Designing a minibinder against an EfeO-type cupredoxin-like protein

The surface covered by the binder ran across strands, helices and loops of an EfeO-type cupredoxin-like domain-containing protein from Acidimicrobiales. It offered nonpolar side chains, several acidic groups and a long loop rich in glycine and proline. The binder, 63 residues long, met it with the first two of its three helices.

Target sequence: MNRRLRRAAAIGLAPIAALALAACGDDADAAIRDGVLTVTLSDFEFGELPDEVPAGTRLAIENESAGELHELVAVRLADDDERPVSEIIADVEQLFQSGPPAAVLLAAPGGDQIDAVGDGTLSEPGRYIVLCSIPTGVDPDLFLNAAADSGDGPPEVGATGAPHFEHGMYAELTVT

Starting binder: QSVISSANIFFFMIFNWLRRNGLYKRFKLLVKKYLRKKKGGVNEEEEEELEEEIEEAEEEERR

Structure prediction before any mutation:
Amino acid sequence: MNRRLRRAAAIGLAPIAALALAACGDDADAAIRDGVLTVTLSDFEFGELPDEVPAGTRLAIENESAGELHELVAVRLADDDERPVSEIIADVEQLFQSGPPAAVLLAAPGGDQIDAVGDGTLSEPGRYIVLCSIPTGVDPDLFLNAAADSGDGPPEVGATGAPHFEHGMYAELTVT
Amino acid sequence: QSVISSANIFFFMIFNWLRRNGLYKRFKLLVKKYLRKKKGGVNEEEEEELEEEIEEAEEEERR
Repeated sequence: MNRRLRRAAAIGLAPIAALALAACGDDADAAIRDGVLTVTLSDFEFGELPDEVPAGTRLAIENESAGELHELVAVRLADDDERPVSEIIADVEQLFQSGPPAAVLLAAPGGDQIDAVGDGTLSEPGRYIVLCSIPTGVDPDLFLNAAADSGDGPPEVGATGAPHFEHGMYAELTVT
Repeated sequence: QSVISSANIFFFMIFNWLRRNGLYKRFKLLVKKYLRKKKGGVNEEEEEELEEEIEEAEEEERR
């Protein structure tokens, strides 16, 4: 006598108990979801960026600007560089002397990010400067089309406005 | 030919660094992928070809 196993297909909607962790806004580490921190880019600041993240955190970006191309450049500072980032940003050419950026992420307004350098993961503990170097007034679509079609020369940007970090678009990030 | 302002030198140093390190081809392919997706008309064949090109560029980066 074979016993028929009746499997009721439980098409029961298990209520996903969504824990609203982001509602308080007073715990920056709670904003990290599955190792990803989403940084908002606006004119001219990095939003939702905590003072510290664990090593191995992946930065993602969302450009909330109505018109500006934005980027997140993360550069690990030398261990013996104790200057405040407000001094470091006054002489940004020195940042390339200590090595390549750990991340360069670009996004047009509302667009998917483009990982020019790295994938946003900050693996090495240390002190970082985060900045946007996009010239003010760059048309995102014109720039991206020019970049896609460029040869080995720099893409045509068409605008000569101040870089966004001169409008204060920079921050310090400690990676622990 | 436009004159690059000294204030924007850092922005262009990023692209020069990409070129010196063999990463500029990968960057251009990523931008092409983005632009085609934005148009909303990418067919499977075009998407597969572009993904293959990106994978080739990434392999060259690891040399």

All structures and outcomes came from computational prediction, and none was measured in an experiment. Each trial edited the running best and was compared with it. Residues numbered up to 63 below are the binder's, and all higher numbers are the target's.

1. The edits were F15->H, Y24->I and L30->Y. In helix 1, F15 had rested on target F143; in helix 2, Y24 had hydrogen-bonded to S150 and L30 had grazed I114 and D115. The design came out behind in the prediction. The binder shifted, with H15 bonding to A147, S150 and G151, Y30 lying against I114 and D115, and I24 finding no stable partner. The new bonds may not have repaid the loss of two aromatic contacts.

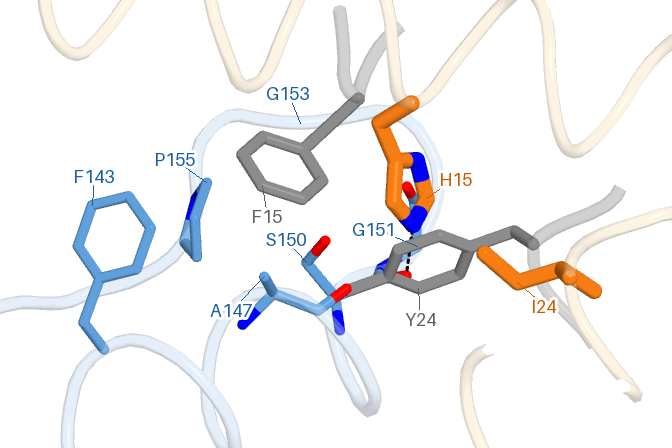
F15->H and Y24->I near target F143, A147, S150 and G151, with old side chains gray, new ones orange and target residues blue. Only one of the repeated predictions is pictured each time, with dashes for its possible hydrogen bonds; the text counts only contacts that most of the models share.

2. F10->I and F12->Y changed helix 1. F10 had sat among target V73, V92, L95, F96, L131 and S133, while F12 had skimmed P154 and P155. The prediction was about level, and neither edit was kept. I10 reached fewer nonpolar residues, whereas Y12 lay on P154 and V157 and bonded to the V157 backbone. A loss and a gain may have cancelled.

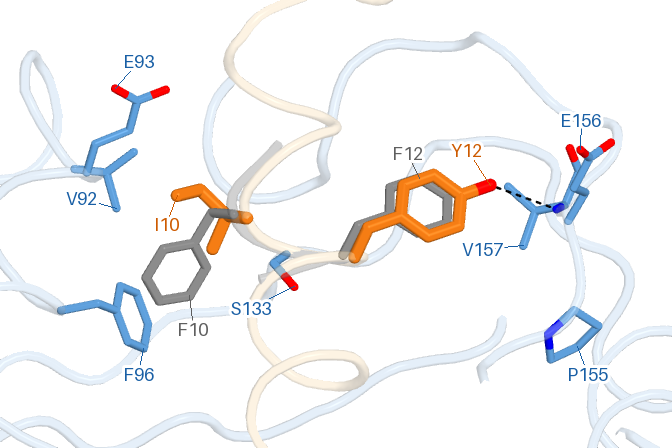
F10->I and F12->Y with target V92, F96, P155 and V157.

3. F11->M came with R26->G. F11 had nestled against target S133, I134, P135 and F143, and R26 had bonded to the backbone of D115 and A116. The pair was computed to be strongly unfavorable. The binder could not be placed reliably, perhaps because both contacting helices had lost an anchor at once.

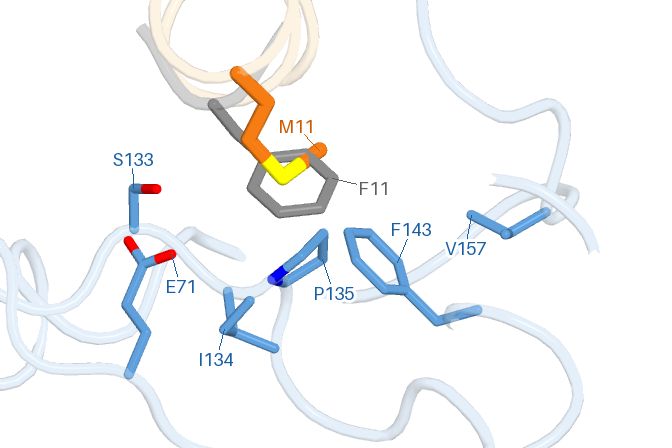
F11->M with target S133, I134, P135 and F143.

4. I9->Y, I14->S and F15->Y replaced residues that had touched target E93, the F96 and V104 patch, and F143, respectively. Together they were expected to hurt. In a shifted pose, Y9 bonded to E93, Y15 moved to P154, and S14 made only glancing contact. A small polar serine probably covered the nonpolar patch poorly, though its effect was not isolated.

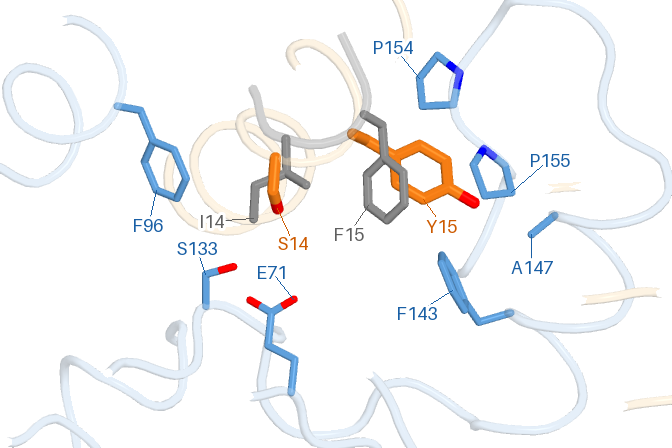
F15->Y and I14->S with target F96, S133, F143 and P154.

5. Y34->R and K38->Q altered the far end of helix 2. Y34 had covered target G111, D112, I114 and L144, and K38 had formed a salt bridge with D141. The change was computed to be roughly neutral and was not retained. R34 kept all those partners except L144, while Q38 only brushed D141. This end of the interface seemed tolerant.

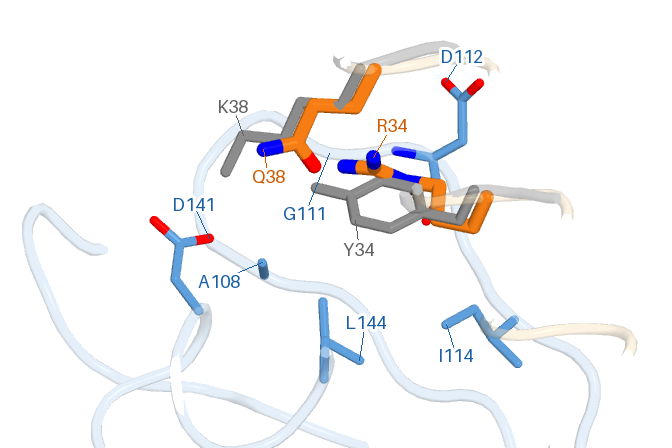
Y34->R and K38->Q with target D112, I114, D141 and L144.

6. R26->I and K28->Y replaced two basic residues that had donated hydrogen bonds to the target backbone, R26 at D115 and A116, and K28 at S150. The design fell behind in the prediction. I26 had no lasting contact, and Y28 leaned on A148 and G151. Exposed backbone carbonyls probably suited long, flexible donors better than these replacements.

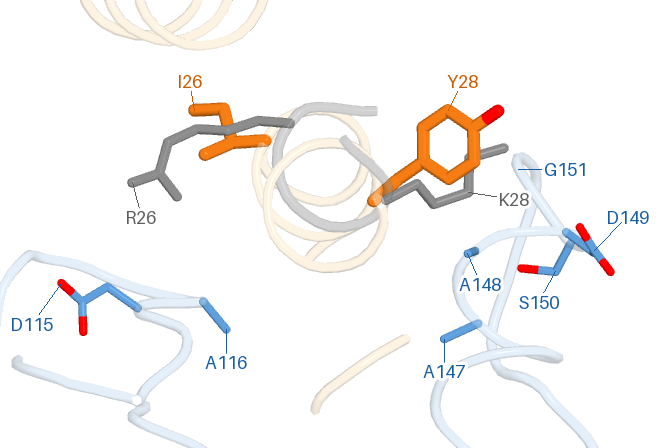
K28->Y and R26->I with target D115, A116, A148 and S150.

7. This trial combined F10->W, R19->M and Y24->W. F10 had occupied the patch around target V92 and F96, R19 had bonded to the D152 and G153 backbone, and Y24 to S150. The set was computed to be unfavorable. The binder moved, and W10 bonded to E71 and lay against S133, I134 and F143. M19 lost its bonds, while W24 reached G151 and P155. The larger ring at position 10 may have intruded on the site used by F11.

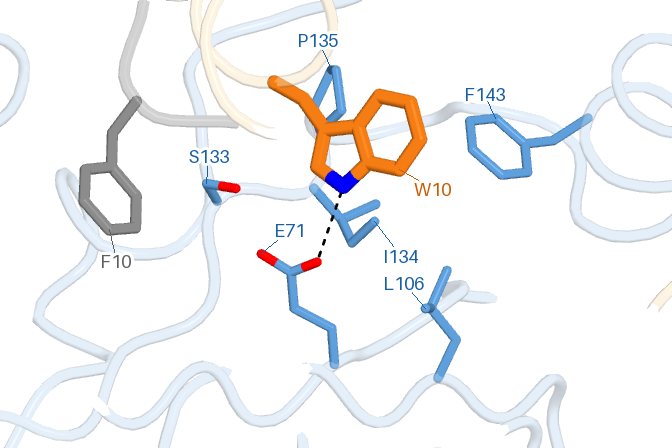
F10->W with target E71, S133, I134 and F143, the old binder laid onto the new pose.

8. The edits were S6->P, F12->Y and E61->A. Neither S6 in helix 1 nor E61 in helix 3 had held a steady contact, and F12 had lightly touched target P154 and P155. The design came out ahead in the prediction and became the running best. P6 and A61 also lacked stable partners, and Y12 merely grazed P155, V157 and A159. The contacts did not explain the gain.

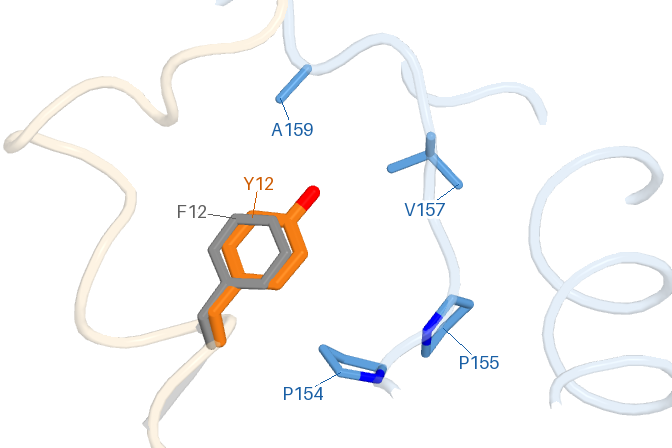
F12->Y with target P154, P155, V157 and A159.

9. F10->E and W17->Y exchanged two aromatics in helix 1. F10 had contacted target V92, F96, L131 and S133, and W17 had covered F96, P100 and V117. The pair was computed to be favorable and was carried forward. E10 lay against V92, E93, F96 and F165, despite sharing the negative charge of E93, and Y17 met P100, P101 and V117. Y12 also gained bonds to the P155 and V157 backbone. Better seating against that loop might explain the result, but neither edit could be credited alone.

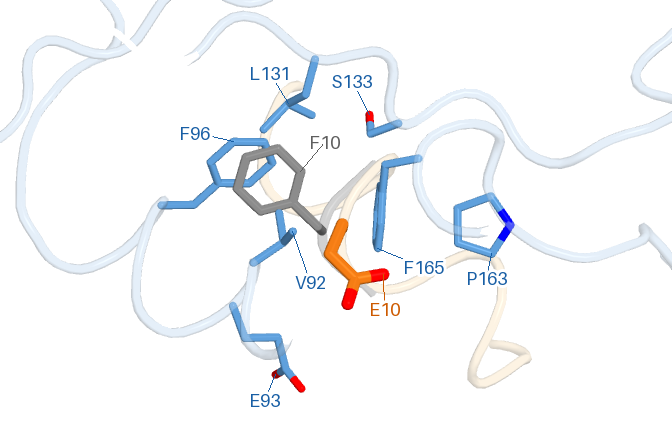
F10->E with target V92, E93, F96 and F165.

10. F11->T, Y24->L and K28->Q came together. F11 had touched target S133, I134, P135, F143 and now V157; Y24 had bonded to S150 and G153 while lying along D152 to P154; K28 had bonded to the S150 and G151 backbone. The design came out far behind in the prediction. The pose shifted, leaving T11 and L24 with only faint contacts, although Q28 bonded to A147 and G151. Losing both rings probably loosened the hold on the target's loops.

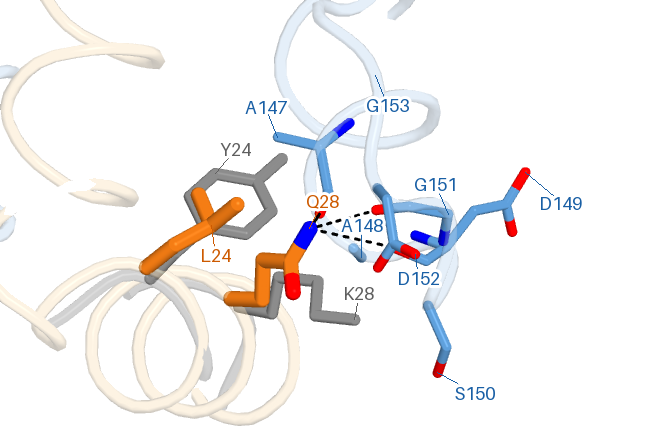
K28->Q and Y24->L with target A147, S150, G151 and D152.

11. The next edits were A7->G, F11->T and G22->K. A7 had skimmed target P135 and T160 to P163, F11 had filled its site beside P135 and F143, and G22, in a binder loop, had no regular partner. The combination was expected to hurt. T11 retained only F143, G7 remained marginal, and K22 made no steady contact. Threonine was probably too short to replace the ring.

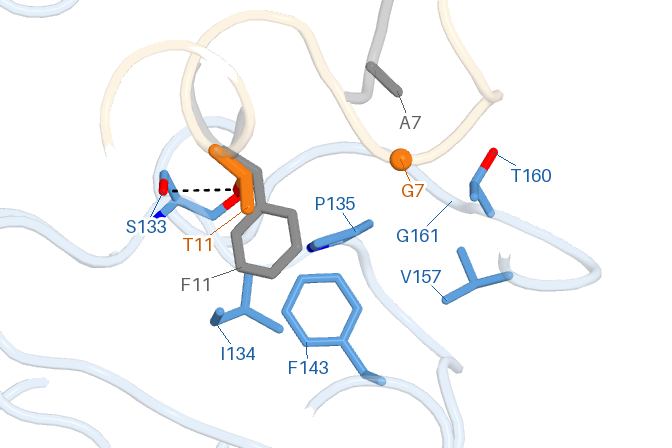
F11->T and A7->G with target I134, P135, F143 and G161.

12. F11->T and K28->Q were paired, replacing the ring beside target F143 and the lysine bonded to S150 and G151. They were computed to be unfavorable. T11 scarcely reached P135, while Q28 bonded to A147 and S150. The setback was smaller than in trial 10, which differed only by Y24->L, suggesting that the tyrosine's loop contacts mattered.

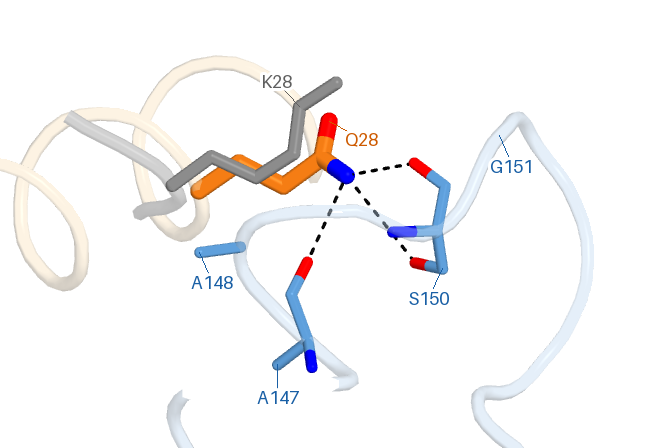
K28->Q with target A147, A148, S150 and G151.

13. A7->G and F11->T removed a light contact near target G161 and the ring against P135 and F143. The pair was expected to hurt greatly. G7 brushed A159 and T160, and T11 brushed P135, again suggesting an underfilled site. Trial 11 had fared less badly with G22->K added, a difference that no direct contact of K22 explained.

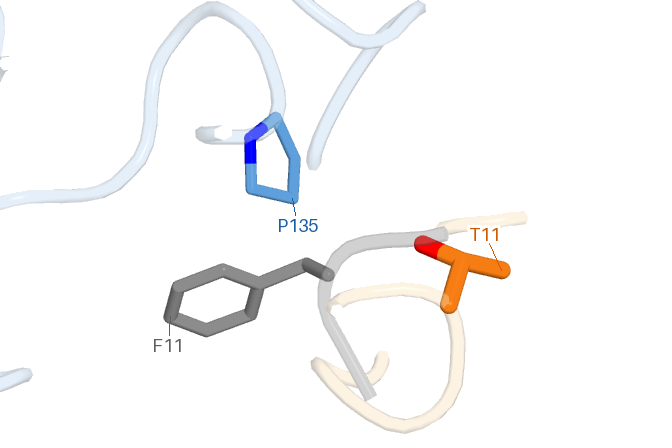
F11->T with target P135, the old binder superposed on the new pose.

14. K28->Q was combined with G41->E. K28 had bonded to the backbone of target S150 and G151, and the loop residue G41 had no stable contact. The prediction was essentially unchanged, so the running best stood. Q28 bonded to A147 and S150, and E41 found no partner. Glutamine seemed an adequate donor here, which pointed to F11->T as the main liability in trial 12.

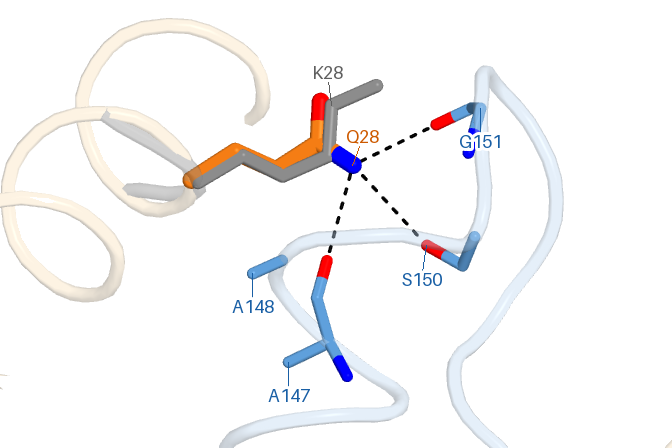
K28->Q beside target A147, A148, S150 and G151.

15. The edits were E10->I, Y12->L and Y24->F. E10 had touched target V92, E93, F96 and F165; Y12 had bonded to P155 and V157, and Y24 to S150 and G153. The design came out behind in the prediction. I10 met V92, F96 and S133, L12 only grazed P154, and F24 stayed on D152 and G153 without hydrogen bonds. Losing both tyrosines' bonds to the long loop was a plausible cause.

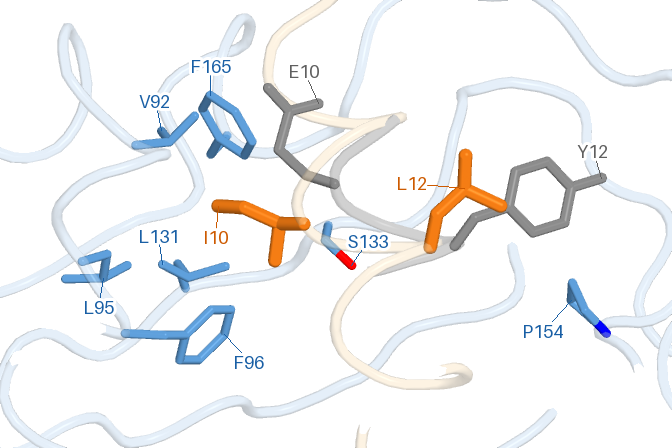
E10->I and Y12->L with target V92, F96, S133 and P154.

16. Y24->P, R26->Q and F27->I clustered in helix 2. Y24 had held the target loop around S150 and G153, R26 had bonded to D115 and A116, and F27 had rested on I114 and A116. The set was computed to be highly unfavorable. No dependable pose emerged, so new contacts could not be read. Proline removed a hydrogen-bonding ring, and the other edits may have weakened the grip on the target strand.

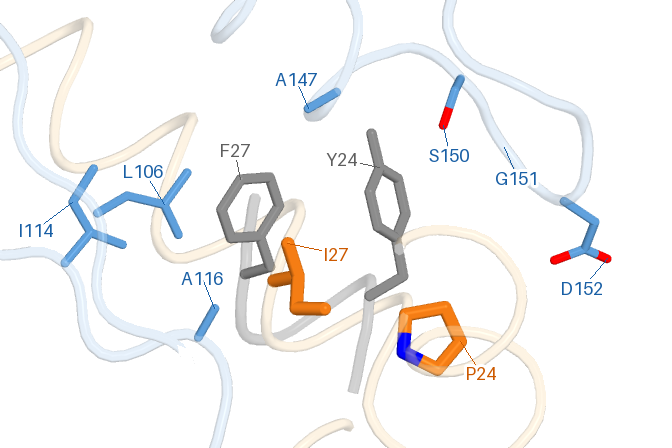
Y24->P and F27->I with target I114, A116, S150 and D152.

17. S2->N, E10->W and K32->W were made together. S2, near the binder's N terminus, had brushed target E156; E10 had lain by V92, E93, F96 and F165; K32 had touched A148. The edits were expected to hurt. W10 settled against V73, V75, V92, L95 and F96 and bonded to the V92 backbone, but N2 had no steady partner and W32 hardly reached A148. Y12 lost its backbone bonds, so filling the nonpolar patch may have come at the loop's expense.

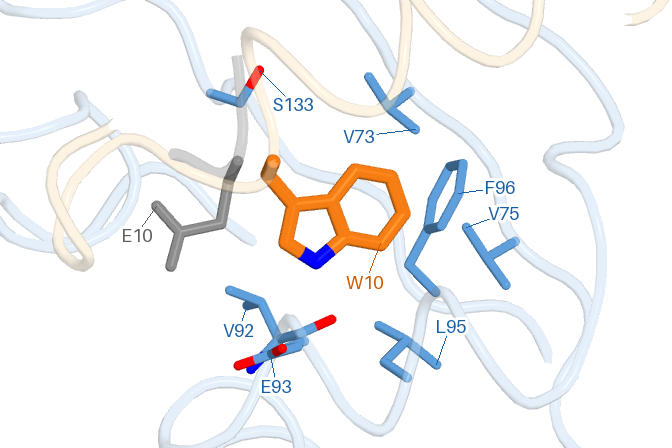
E10->W with target V73, V75, V92, L95 and F96.

The overall best was the design from trial 9, carrying S6->P, E61->A, F12->Y, F10->E and W17->Y. It came out far ahead of the start in the prediction, with a confidently modelled interface.

Final binder: QSVISPANIEFYMIFNYLRRNGLYKRFKLLVKKYLRKKKGGVNEEEEEELEEEIEEAEEEARR

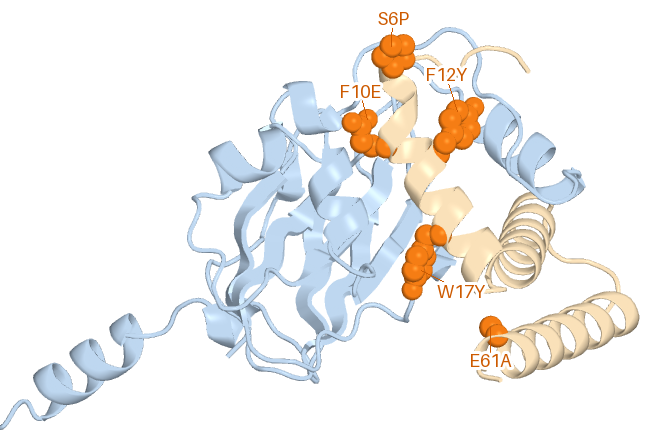
The final complex, with the target pale blue, the binder pale orange and side chains that differ from the start as orange spheres.

On helix 1, the predictions most consistently favored phenylalanine at position 11, against target I134, P135 and F143. On evidence from combined edits, they also favored nonpolar I14 and F15, Y17 beside target P100 and P101, and Y12 bonded to the long loop. Position 10 did not need a large hydrophobe, since glutamate served there alongside Y17.

On helix 2, they favored tyrosine at 24 and hydrogen-bond donors at 26 and 28, with arginine at the former and either lysine or glutamine at the latter. F27, V31 and L35 supplied nonpolar contact, though none was tested alone, while positions 34 and 38 tolerated the polar replacements tried. The changes to avoid, as far as the predictions showed, were replacing the ring at 11, putting tryptophan at 10, and stripping away the side chains at 12, 24 and 26 that bonded to the target's backbone.